Client: The target is a DUF3293 domain-containing protein from Haloferula, and the sequence here may be only one domain of it.
Target sequence: MSAELPAAYLDTVFILQDPPDPLPLAFAIVTAFNPMDEAQSPDENWAADLRLQGRLAAVGWERFRATGCSPDQSHTEPGWAIVCPLDAAVDLARHFNQRAIWWIEHDQLHLIGCENPNPQPVARFSDRVLPS
Starting binder, an 87-residue minibinder: MKKKFSVKNLSDEEFDEIGEKTFKAFLDAFKANDLKPLKDFLDSATKKEKDFFASSYDELYNLLKKDASSELLKEFKQVYEDLEKKQ

This is the structural model for those sequences.
Amino acid sequence: MSAELPAAYLDTVFILQDPPDPLPLAFAIVTAFNPMDEAQSPDENWAADLRLQGRLAAVGWERFRATGCSPDQSHTEPGWAIVCPLDAAVDLARHFNQRAIWWIEHDQLHLIGCENPNPQPVARFSDRVLPS
Amino acid sequence: MKKKFSVKNLSDEEFDEIGEKTFKAFLDAFKANDLKPLKDFLDSATKKEKDFFASSYDELYNLLKKDASSELLKEFKQVYEDLEKKQ
């Protein structure tokens, strides 16, 4: 039985750093933090994030910093908002052993499990963005 | 104008290996409060390793900025600028 995505994924909120205005119509949010939901040290997580950033620089996709958080911000996972095809974002997340990505299209936030990608509507993205 | 550094030609294995080496050198420097480990790494670095560091500079600077002294930050910026001049 494959593991179901944790219910906490459905409650995620986001902090954006220097997002474009207006936001892109379609983009993914991908993290390299805590692969397979297994907690890593901060050093391990930032090392993985640096490898993710390097790959993004190589392909040249438009990107900005986006951090996924629990609603009380007690758990945070820095990541990247990336303007790219949905399937490319899933492939990238799989390389970093991530269980899911976020997909935003016309302000609709979707959760996409990497094992069986099928966008699940969650909420309006703008309702889930915290003030910076 | 900032000179272009390129990581286009790195393989998946190279991204993982070089990323790990680069971050280790950075982390050793940060923990020592002394850029010598990073400077030593860069002195012997290949073109690909230098390009990876340069493409990573902004993110590494942001990490360092959270806890490092202004003196260490200034030195870190100088390391990047010196690398940029050699292009």
What kind of protein is this, and which part of it does the binder cover?

Consultant: DUF stands for "domain of unknown function", so the name says little about its role. The site is mostly helical. It offers greasy or small residues (Trp46, Ala47, Leu50, Gly54, Ala57, Ala58), acids (Asp43, Asp49) and bases (Arg51, Arg55), with His95 also on a helix and Arg65 and Trp80 on strands. The binder meets it mainly with its helices 1 and 3. All structures and effects discussed here are computed from models of the interface; no experiment stands behind them, and whether any design really binds is unknown.

Client: The starting design is the first reference, then. Take L27Y with L63A. The binder's Leu27, on helix 1, rests against the target's Asp43, and its Leu63, on helix 3, lies against the target's Trp46. What does the pair do?

Consultant: The design is expected to be a much weaker binder, so the reference stays. Tyr27 still reaches Asp43, but Ala63 has no lasting contact with the target. The binder's Lys31 also loses its salt bridge with Asp43. A likely reason is that alanine is too small to cover Trp46, though the pair doesn't separate the two effects.

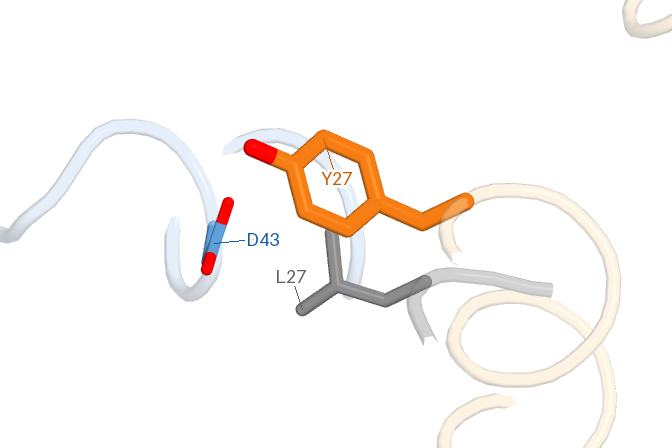
The L27Y substitution beside the target's Asp43, with the old side chain in gray, the new one in orange and the target in blue. Here and below, any dashes link polar atoms that lie close in one sampled model; some don't hold up in repeat predictions, and the text doesn't count them.

Client: Next, G19Y. Gly19 is on helix 1 and has only a slight brush with the target's Leu50 and Arg51. What does a large aromatic do there?

Consultant: It is predicted to be strongly damaging, and the reference is unchanged. The model gives no dependable placement for this design, so its contacts can't be read. Glycine has no side chain beyond a hydrogen, so the probable problem is that tyrosine's bulk has no room.

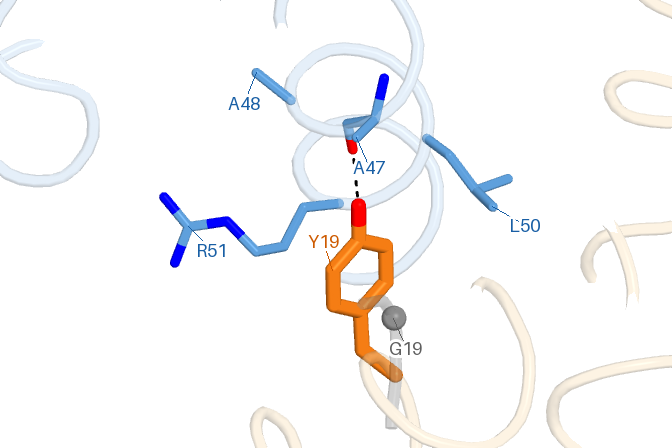
The G19Y substitution near the target's Ala47, Ala48, Leu50 and Arg51.

Client: What about L63M by itself, where Leu63 covers the target's Trp46?

Consultant: This design is expected to be a weaker binder, by a plain margin, and isn't carried forward. Met63 still touches Trp46, so the contacts don't explain the loss.

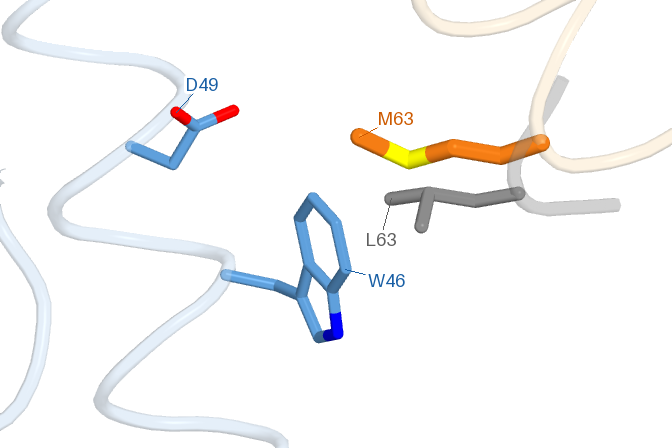
The L63M substitution, with the target's Trp46 and Asp49.

Client: Now four together: V7P, D16F, L27I and K66Y. Val7, in a loop, touches the target's Ala57 and Ala58. Asp16, on helix 1, forms salt bridges with the target's Arg51 and Arg55. Leu27 meets Asp43, and Lys66, on helix 3, just grazes Trp46.

Consultant: Together they are predicted to be strongly damaging, and the reference holds. The modelled complex is too uncertain to show what the new residues touch. D16F removes a negative charge that faces two arginines, which probably hurts, but the group doesn't show how much each substitution contributes.

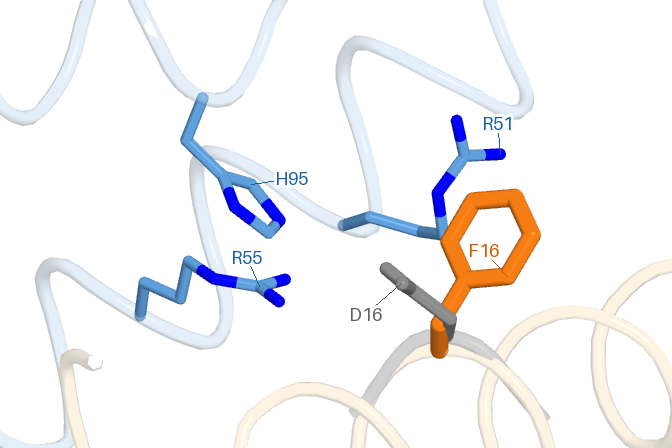
The D16F substitution, laid onto the reference's pose, near the target's Arg51, Arg55 and His95.

Client: Consider E59R with L63W. Glu59, on helix 3, touches the target's Gln53 and Trp80 and forms a salt bridge with its Arg65, but it also sits near Asp49, another acid. Leu63 is again the residue on Trp46.

Consultant: Much weaker binding is expected, and the reference remains. No reliable pose emerges, so the new contacts are unknown. Arg59 would bring a positive charge towards Arg65 in place of an attractive negative one, a plausible cost. Trp63 may share the blame.

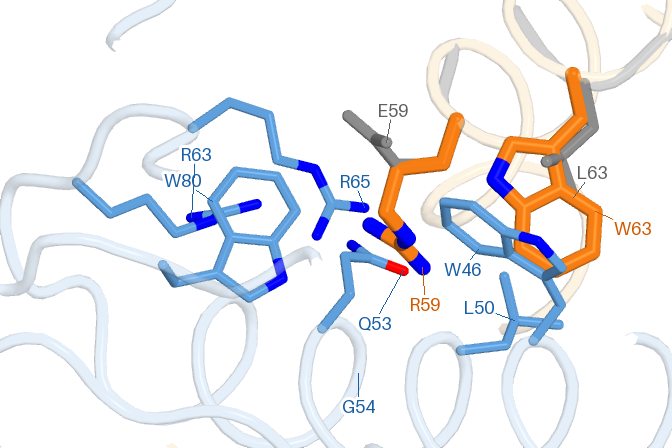
The E59R and L63W substitutions, laid onto the reference's pose, with the target's Trp46, Leu50, Gln53, Gly54, Arg63, Arg65 and Trp80.

Client: Another group is D12E, F23L, L27P and L63Y. Asp12, on helix 1, has a salt bridge with the target's Arg55, and its backbone hydrogen-bonds to the same residue. Phe23, also on helix 1, lies among Asp43, Trp46, Ala47 and Leu50. Leu27 and Leu63 meet Asp43 and Trp46.

Consultant: The group is predicted to be severely damaging, so nothing is adopted. The model can't place this design with any assurance either. One suspect is L27P, since proline generally disrupts the middle of a helix, but with four changes at once that stays a guess.

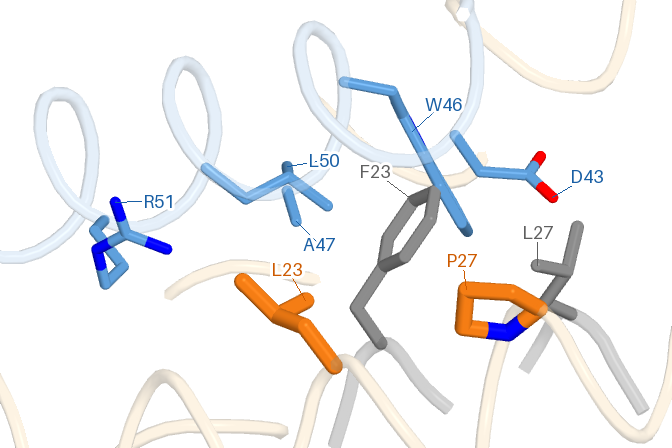
The F23L and L27P substitutions near the target's Asp43, Trp46, Ala47, Leu50 and Arg51.

Client: And S11T, K47Q, E59L and S70E? Ser11, Lys47 and Ser70 have no lasting contact with the target. Glu59 has its salt bridge with Arg65, its contacts with Gln53 and Trp80, and its acidic neighbour Asp49.

Consultant: This combination is predicted to be advantageous and becomes the new reference. Leu59 now lies against the target's Asp49, Leu50 and Gln53, while the other three still don't touch the target. The salt bridge with Arg65 is gone, as is a hydrogen bond from the binder's Ser56 to Gln53. Removing the repulsion between Glu59 and Asp49 may help, but the gain belongs to the set, not demonstrably to E59L.

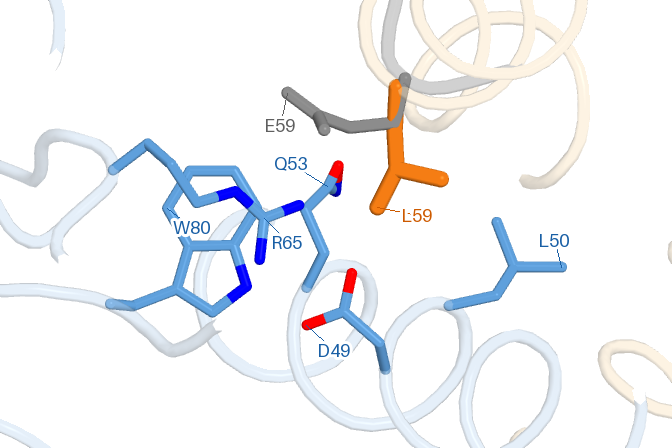
The E59L substitution beside the target's Asp49, Leu50, Gln53, Arg65 and Trp80.

Client: On that reference, try V7T, L27F, L59Q and L63N. Val7 touches Ala57 and Ala58, Leu27 meets Asp43, Leu59 has its contacts with Asp49, Leu50 and Gln53, and Leu63 covers Trp46.

Consultant: The design is expected to be a far weaker binder and is dropped. Its placement on the target is unclear. Three of the four changes swap a nonpolar side chain for a polar one, which probably suits the greasy parts of the site poorly. Which one matters most is unresolved.

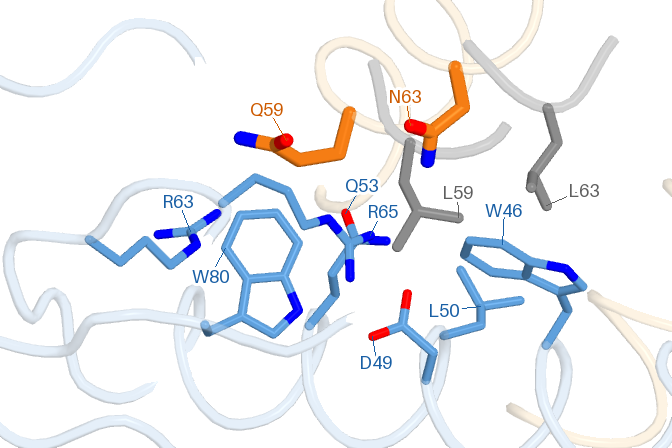
The L59Q and L63N substitutions, with the target's Trp46, Asp49, Leu50, Gln53, Arg63, Arg65 and Trp80.

Client: What of A29S with S55V? Ala29, on helix 1, has no lasting contact with the target. Ser55, on helix 3, hydrogen-bonds to the target's Gln53 through its backbone.

Consultant: The pair is predicted to be advantageous, and this design becomes the reference. Val55 keeps the backbone hydrogen bond and adds contact with the target's Ala57, while Ser29 still touches nothing there. Nonpolar valine probably suits alanine better than serine does, though A29S hasn't been separated out.

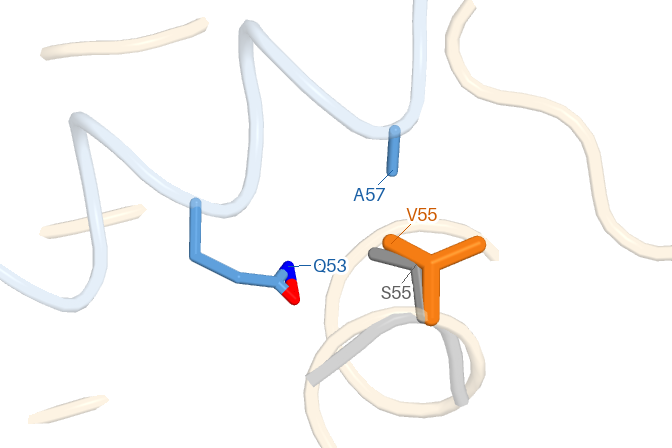
The S55V substitution, with the target's Gln53 and Ala57.

Client: Then F52E and L60A, both on helix 3. Phe52 and Leu60 each rest against the target's Leu50.

Consultant: Binding is expected to be far weaker, and the reference stands. The contacts can't be trusted in this model. A charged glutamate and a small alanine would both offer Leu50 less nonpolar surface, a likely reason for the loss, but the two effects can't be told apart.

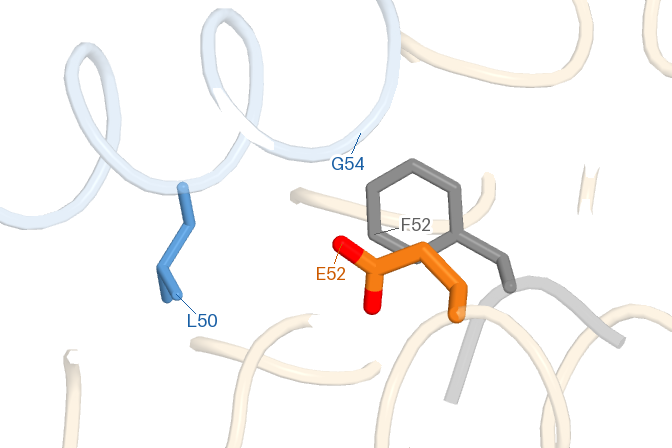
The F52E substitution, with the target's Leu50 and Gly54.

Client: How about M1L, at the loop end of the chain, where Met1 has no lasting contact with the target?

Consultant: It is predicted to be tolerated, with no real change, so the reference isn't replaced. Leu1 doesn't touch the target either, which fits the flat result.

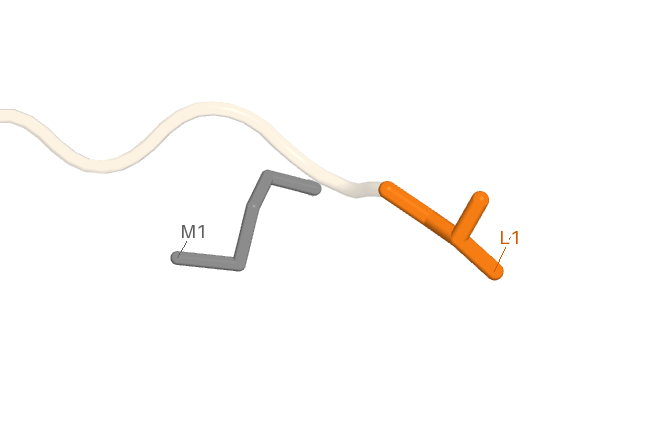
The M1L substitution, with no target residue close enough to be drawn.

Client: Now F15L. Phe15, on helix 1, touches the target's Gly54, Arg55 and Ala58.

Consultant: This single substitution is expected to give a stronger binder, and it is carried forward as the reference. Leu15 keeps Arg55 and Ala58 but gives up Gly54. Nearby, the binder's Asp16 gains a hydrogen bond to the target's His95 and loses its salt bridge with Arg51, keeping the one with Arg55. The smaller side chain may simply fit better here; the contact changes are mixed and don't settle it.

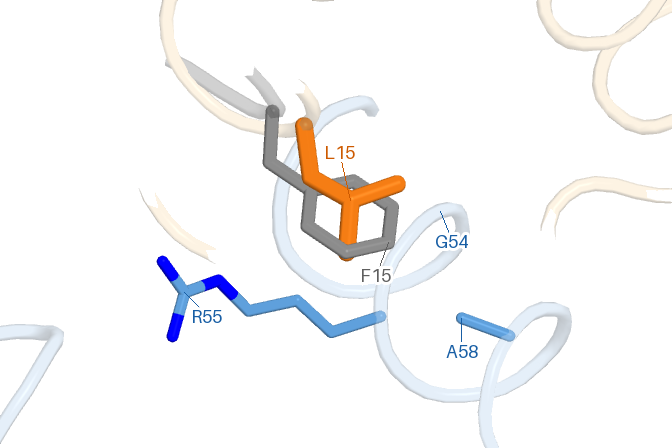
The F15L substitution, with the target's Gly54, Arg55 and Ala58.

Client: With Leu15 in place, what about D16Q and L59T? Asp16 has the salt bridge with Arg55 and the hydrogen bond to His95. Leu59 touches Asp49, Leu50 and Gln53.

Consultant: The two together are predicted to be tolerated, about level with the reference, which is kept. Gln16 now touches Arg51 and hydrogen-bonds to it, and Thr59 contacts Leu50 and Gln53, with a hydrogen bond to Gln53. Against that, the binder's Thr22 loses Leu50 and its Phe23 loses Asp43. New polar contacts may offset the lost ones.

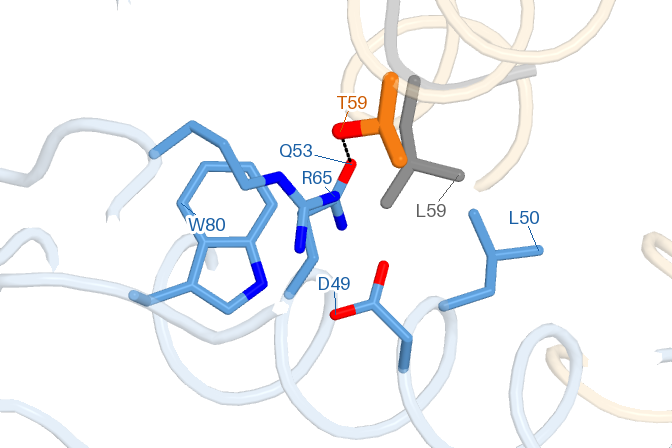
The L59T substitution, with the target's Asp49, Leu50, Gln53, Arg65 and Trp80.

Client: A larger set: L27K, F52W, S56Y and L59D. Leu27 meets Asp43, Phe52 touches Leu50 and Gly54, Ser56 makes only light contact with Leu50 and Gln53, and Leu59 has its three neighbours, Asp49 among them.

Consultant: This set is predicted to be heavily damaging, and the reference stays. The modelled pose is too unsure to interpret. L59D would put an acid back near the target's Asp49, so repulsion is one plausible cause among four changes.

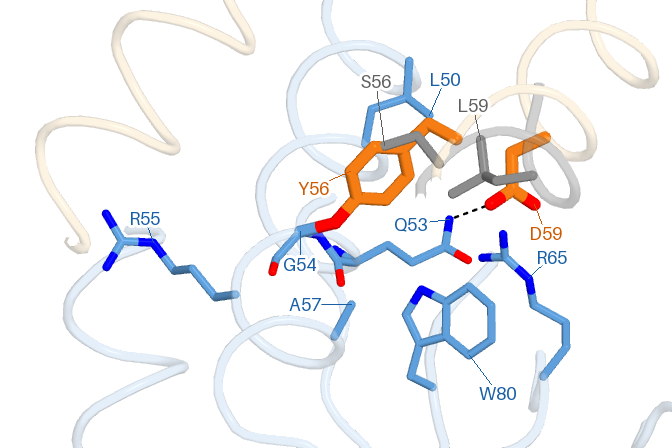
The S56Y and L59D substitutions, with the target's Leu50, Gln53, Gly54, Arg55, Ala57, Arg65 and Trp80.

Client: What does F23L do alone? Phe23 lies against Asp43, Trp46, Ala47 and Leu50.

Consultant: A much weaker binder is expected, so Phe23 is retained. Leu23 still meets Trp46, Ala47 and Leu50 but no longer Asp43. Other gains, including a salt bridge from Asp16 to Arg51, don't make up for it. Leucine is smaller and lacks the aromatic ring, so it probably covers this patch less well.

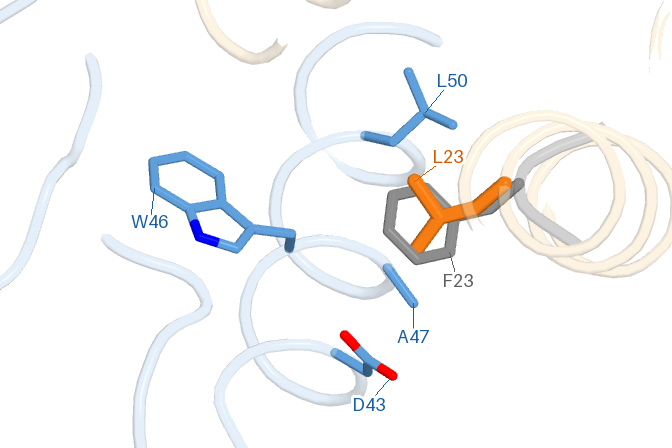
The F23L substitution, with the target's Asp43, Trp46, Ala47 and Leu50.

Client: And L15A, where Leu15 touches Arg55 and Ala58?

Consultant: It is predicted to be damaging, to a plain degree, and Leu15 remains in the reference. Ala15 keeps Arg55 but loses Ala58. Elsewhere, Asp12 loses its backbone hydrogen bond to Arg55, Phe23 its contact with Asp43, and Val55 its contact with Ala57. Alanine is probably too small to fill the space leucine does.

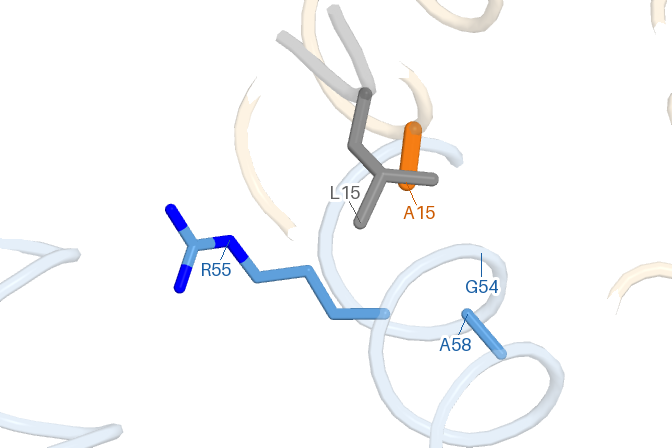
The L15A substitution, with the target's Gly54, Arg55 and Ala58.

Client: Take D12K with D16N. Asp12 contacts the target's Arg55 through a salt bridge and a backbone hydrogen bond, and Asp16 has its salt bridge with Arg55 and its hydrogen bond to His95.

Consultant: Together they are expected to make a much weaker binder, and the reference is unchanged. Lys12 still touches Arg55, but now as one positive charge beside another. Asn16 touches Arg51 instead, and the binder's Thr22 loses Leu50. Losing both negative charges near the arginines is the likely reason.

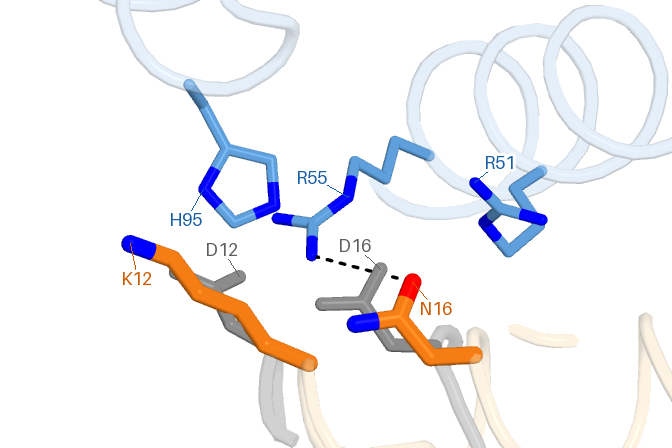
The D12K and D16N substitutions, with the target's Arg51, Arg55 and His95.

Client: Next, K8I with F23E. Lys8, in a loop, makes only passing contact with the target's Ala58. Phe23 has its four neighbours, Asp43, Trp46, Ala47 and Leu50.

Consultant: The pair is predicted to be strongly damaging and is set aside. Ile8 makes the same faint contact as before, but Glu23 keeps only Ala47, and Asp16 loses its hydrogen bond to His95. A charged side chain is a poor match for Trp46 and Leu50, and it would repel Asp43, which probably accounts for much of the loss.

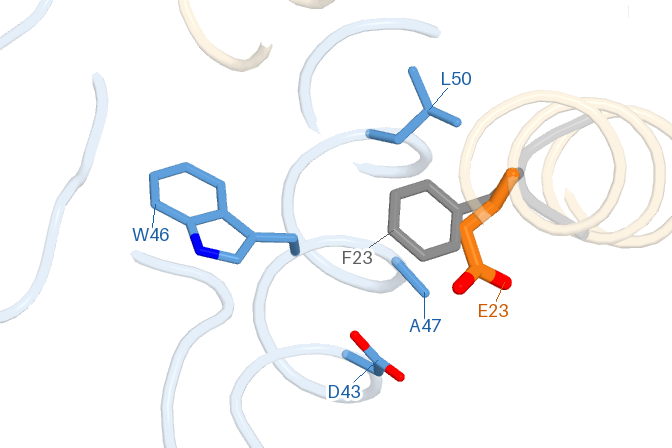
The F23E substitution, with the target's Asp43, Trp46, Ala47 and Leu50.

Client: Finally, D12K alone, with Asp16 left as it is. Asp12 again has its salt bridge and backbone hydrogen bond with Arg55.

Consultant: On its own it is predicted to be tolerated, with binding about equal to the reference, which isn't replaced. Lys12 sits beside Arg55 with the same charge, and Ser56 gains a hydrogen bond to Gln53. The contacts don't explain why losing the salt bridge costs so little. Since D12K with D16N is much worse, Asn16 appears to be harmful at least when Lys12 is present.

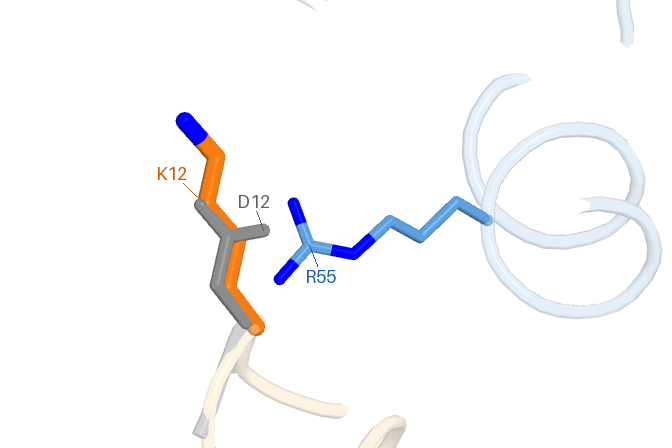
The D12K substitution, with the target's Arg55.

Client: Which design is the best overall?

Consultant: The reference that gained F15L. Against the starting design it carries S11T, F15L, A29S, K47Q, S55V, E59L and S70E, and it is predicted to be a far stronger binder.
Final sequence: MKKKFSVKNLTDEELDEIGEKTFKAFLDSFKANDLKPLKDFLDSATQKEKDFFAVSYDLLYNLLKKDASEELLKEFKQVYEDLEKKQ

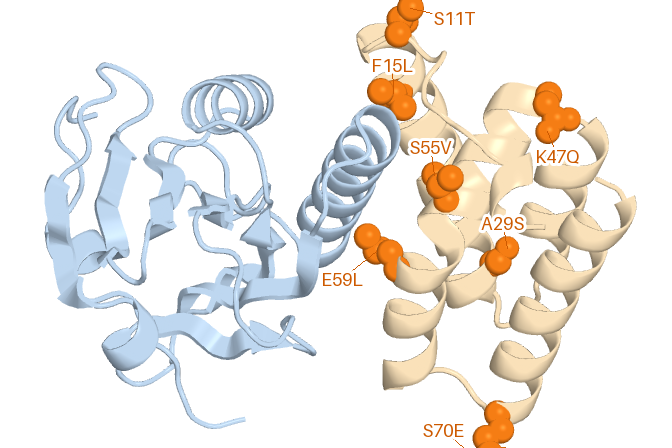
The whole final complex, with the target in pale blue, the binder in pale orange and the side chains that differ from the start as orange spheres.

Client: What does this target want from a binder?

Consultant: The predictions favor a nonpolar face on helices 1 and 3, with acids placed near the arginines. Position 23 wants phenylalanine against Trp46, Ala47 and Leu50; leucine alone is much worse. Position 63 wants leucine on Trp46, since even methionine is worse. Position 15 favors leucine over both larger phenylalanine and smaller alanine. Position 19 should stay glycine rather than take on a tyrosine's bulk.

Other lessons are less certain, because the substitutions came in groups. Valine at 55 and leucine at 59 both arrive in improved designs, and threonine at 59 looks tolerable alongside D16Q. The binder's Phe52 and Leu60 seem worth keeping nonpolar against Leu50, and Val7 and Leu27 have no successful replacement so far, but none of these four is tested alone.

On charge, an acid at 16 suits Arg55, and glutamine there is tolerated alongside L59T. Position 12 accepts lysine, but not together with asparagine at 16. Lys31 pairs with Asp43 and hasn't been varied. The things to avoid are charge against Trp46 and Leu50, and, more tentatively, an acid at 59 near Asp49 or the loss of both acids facing the arginines.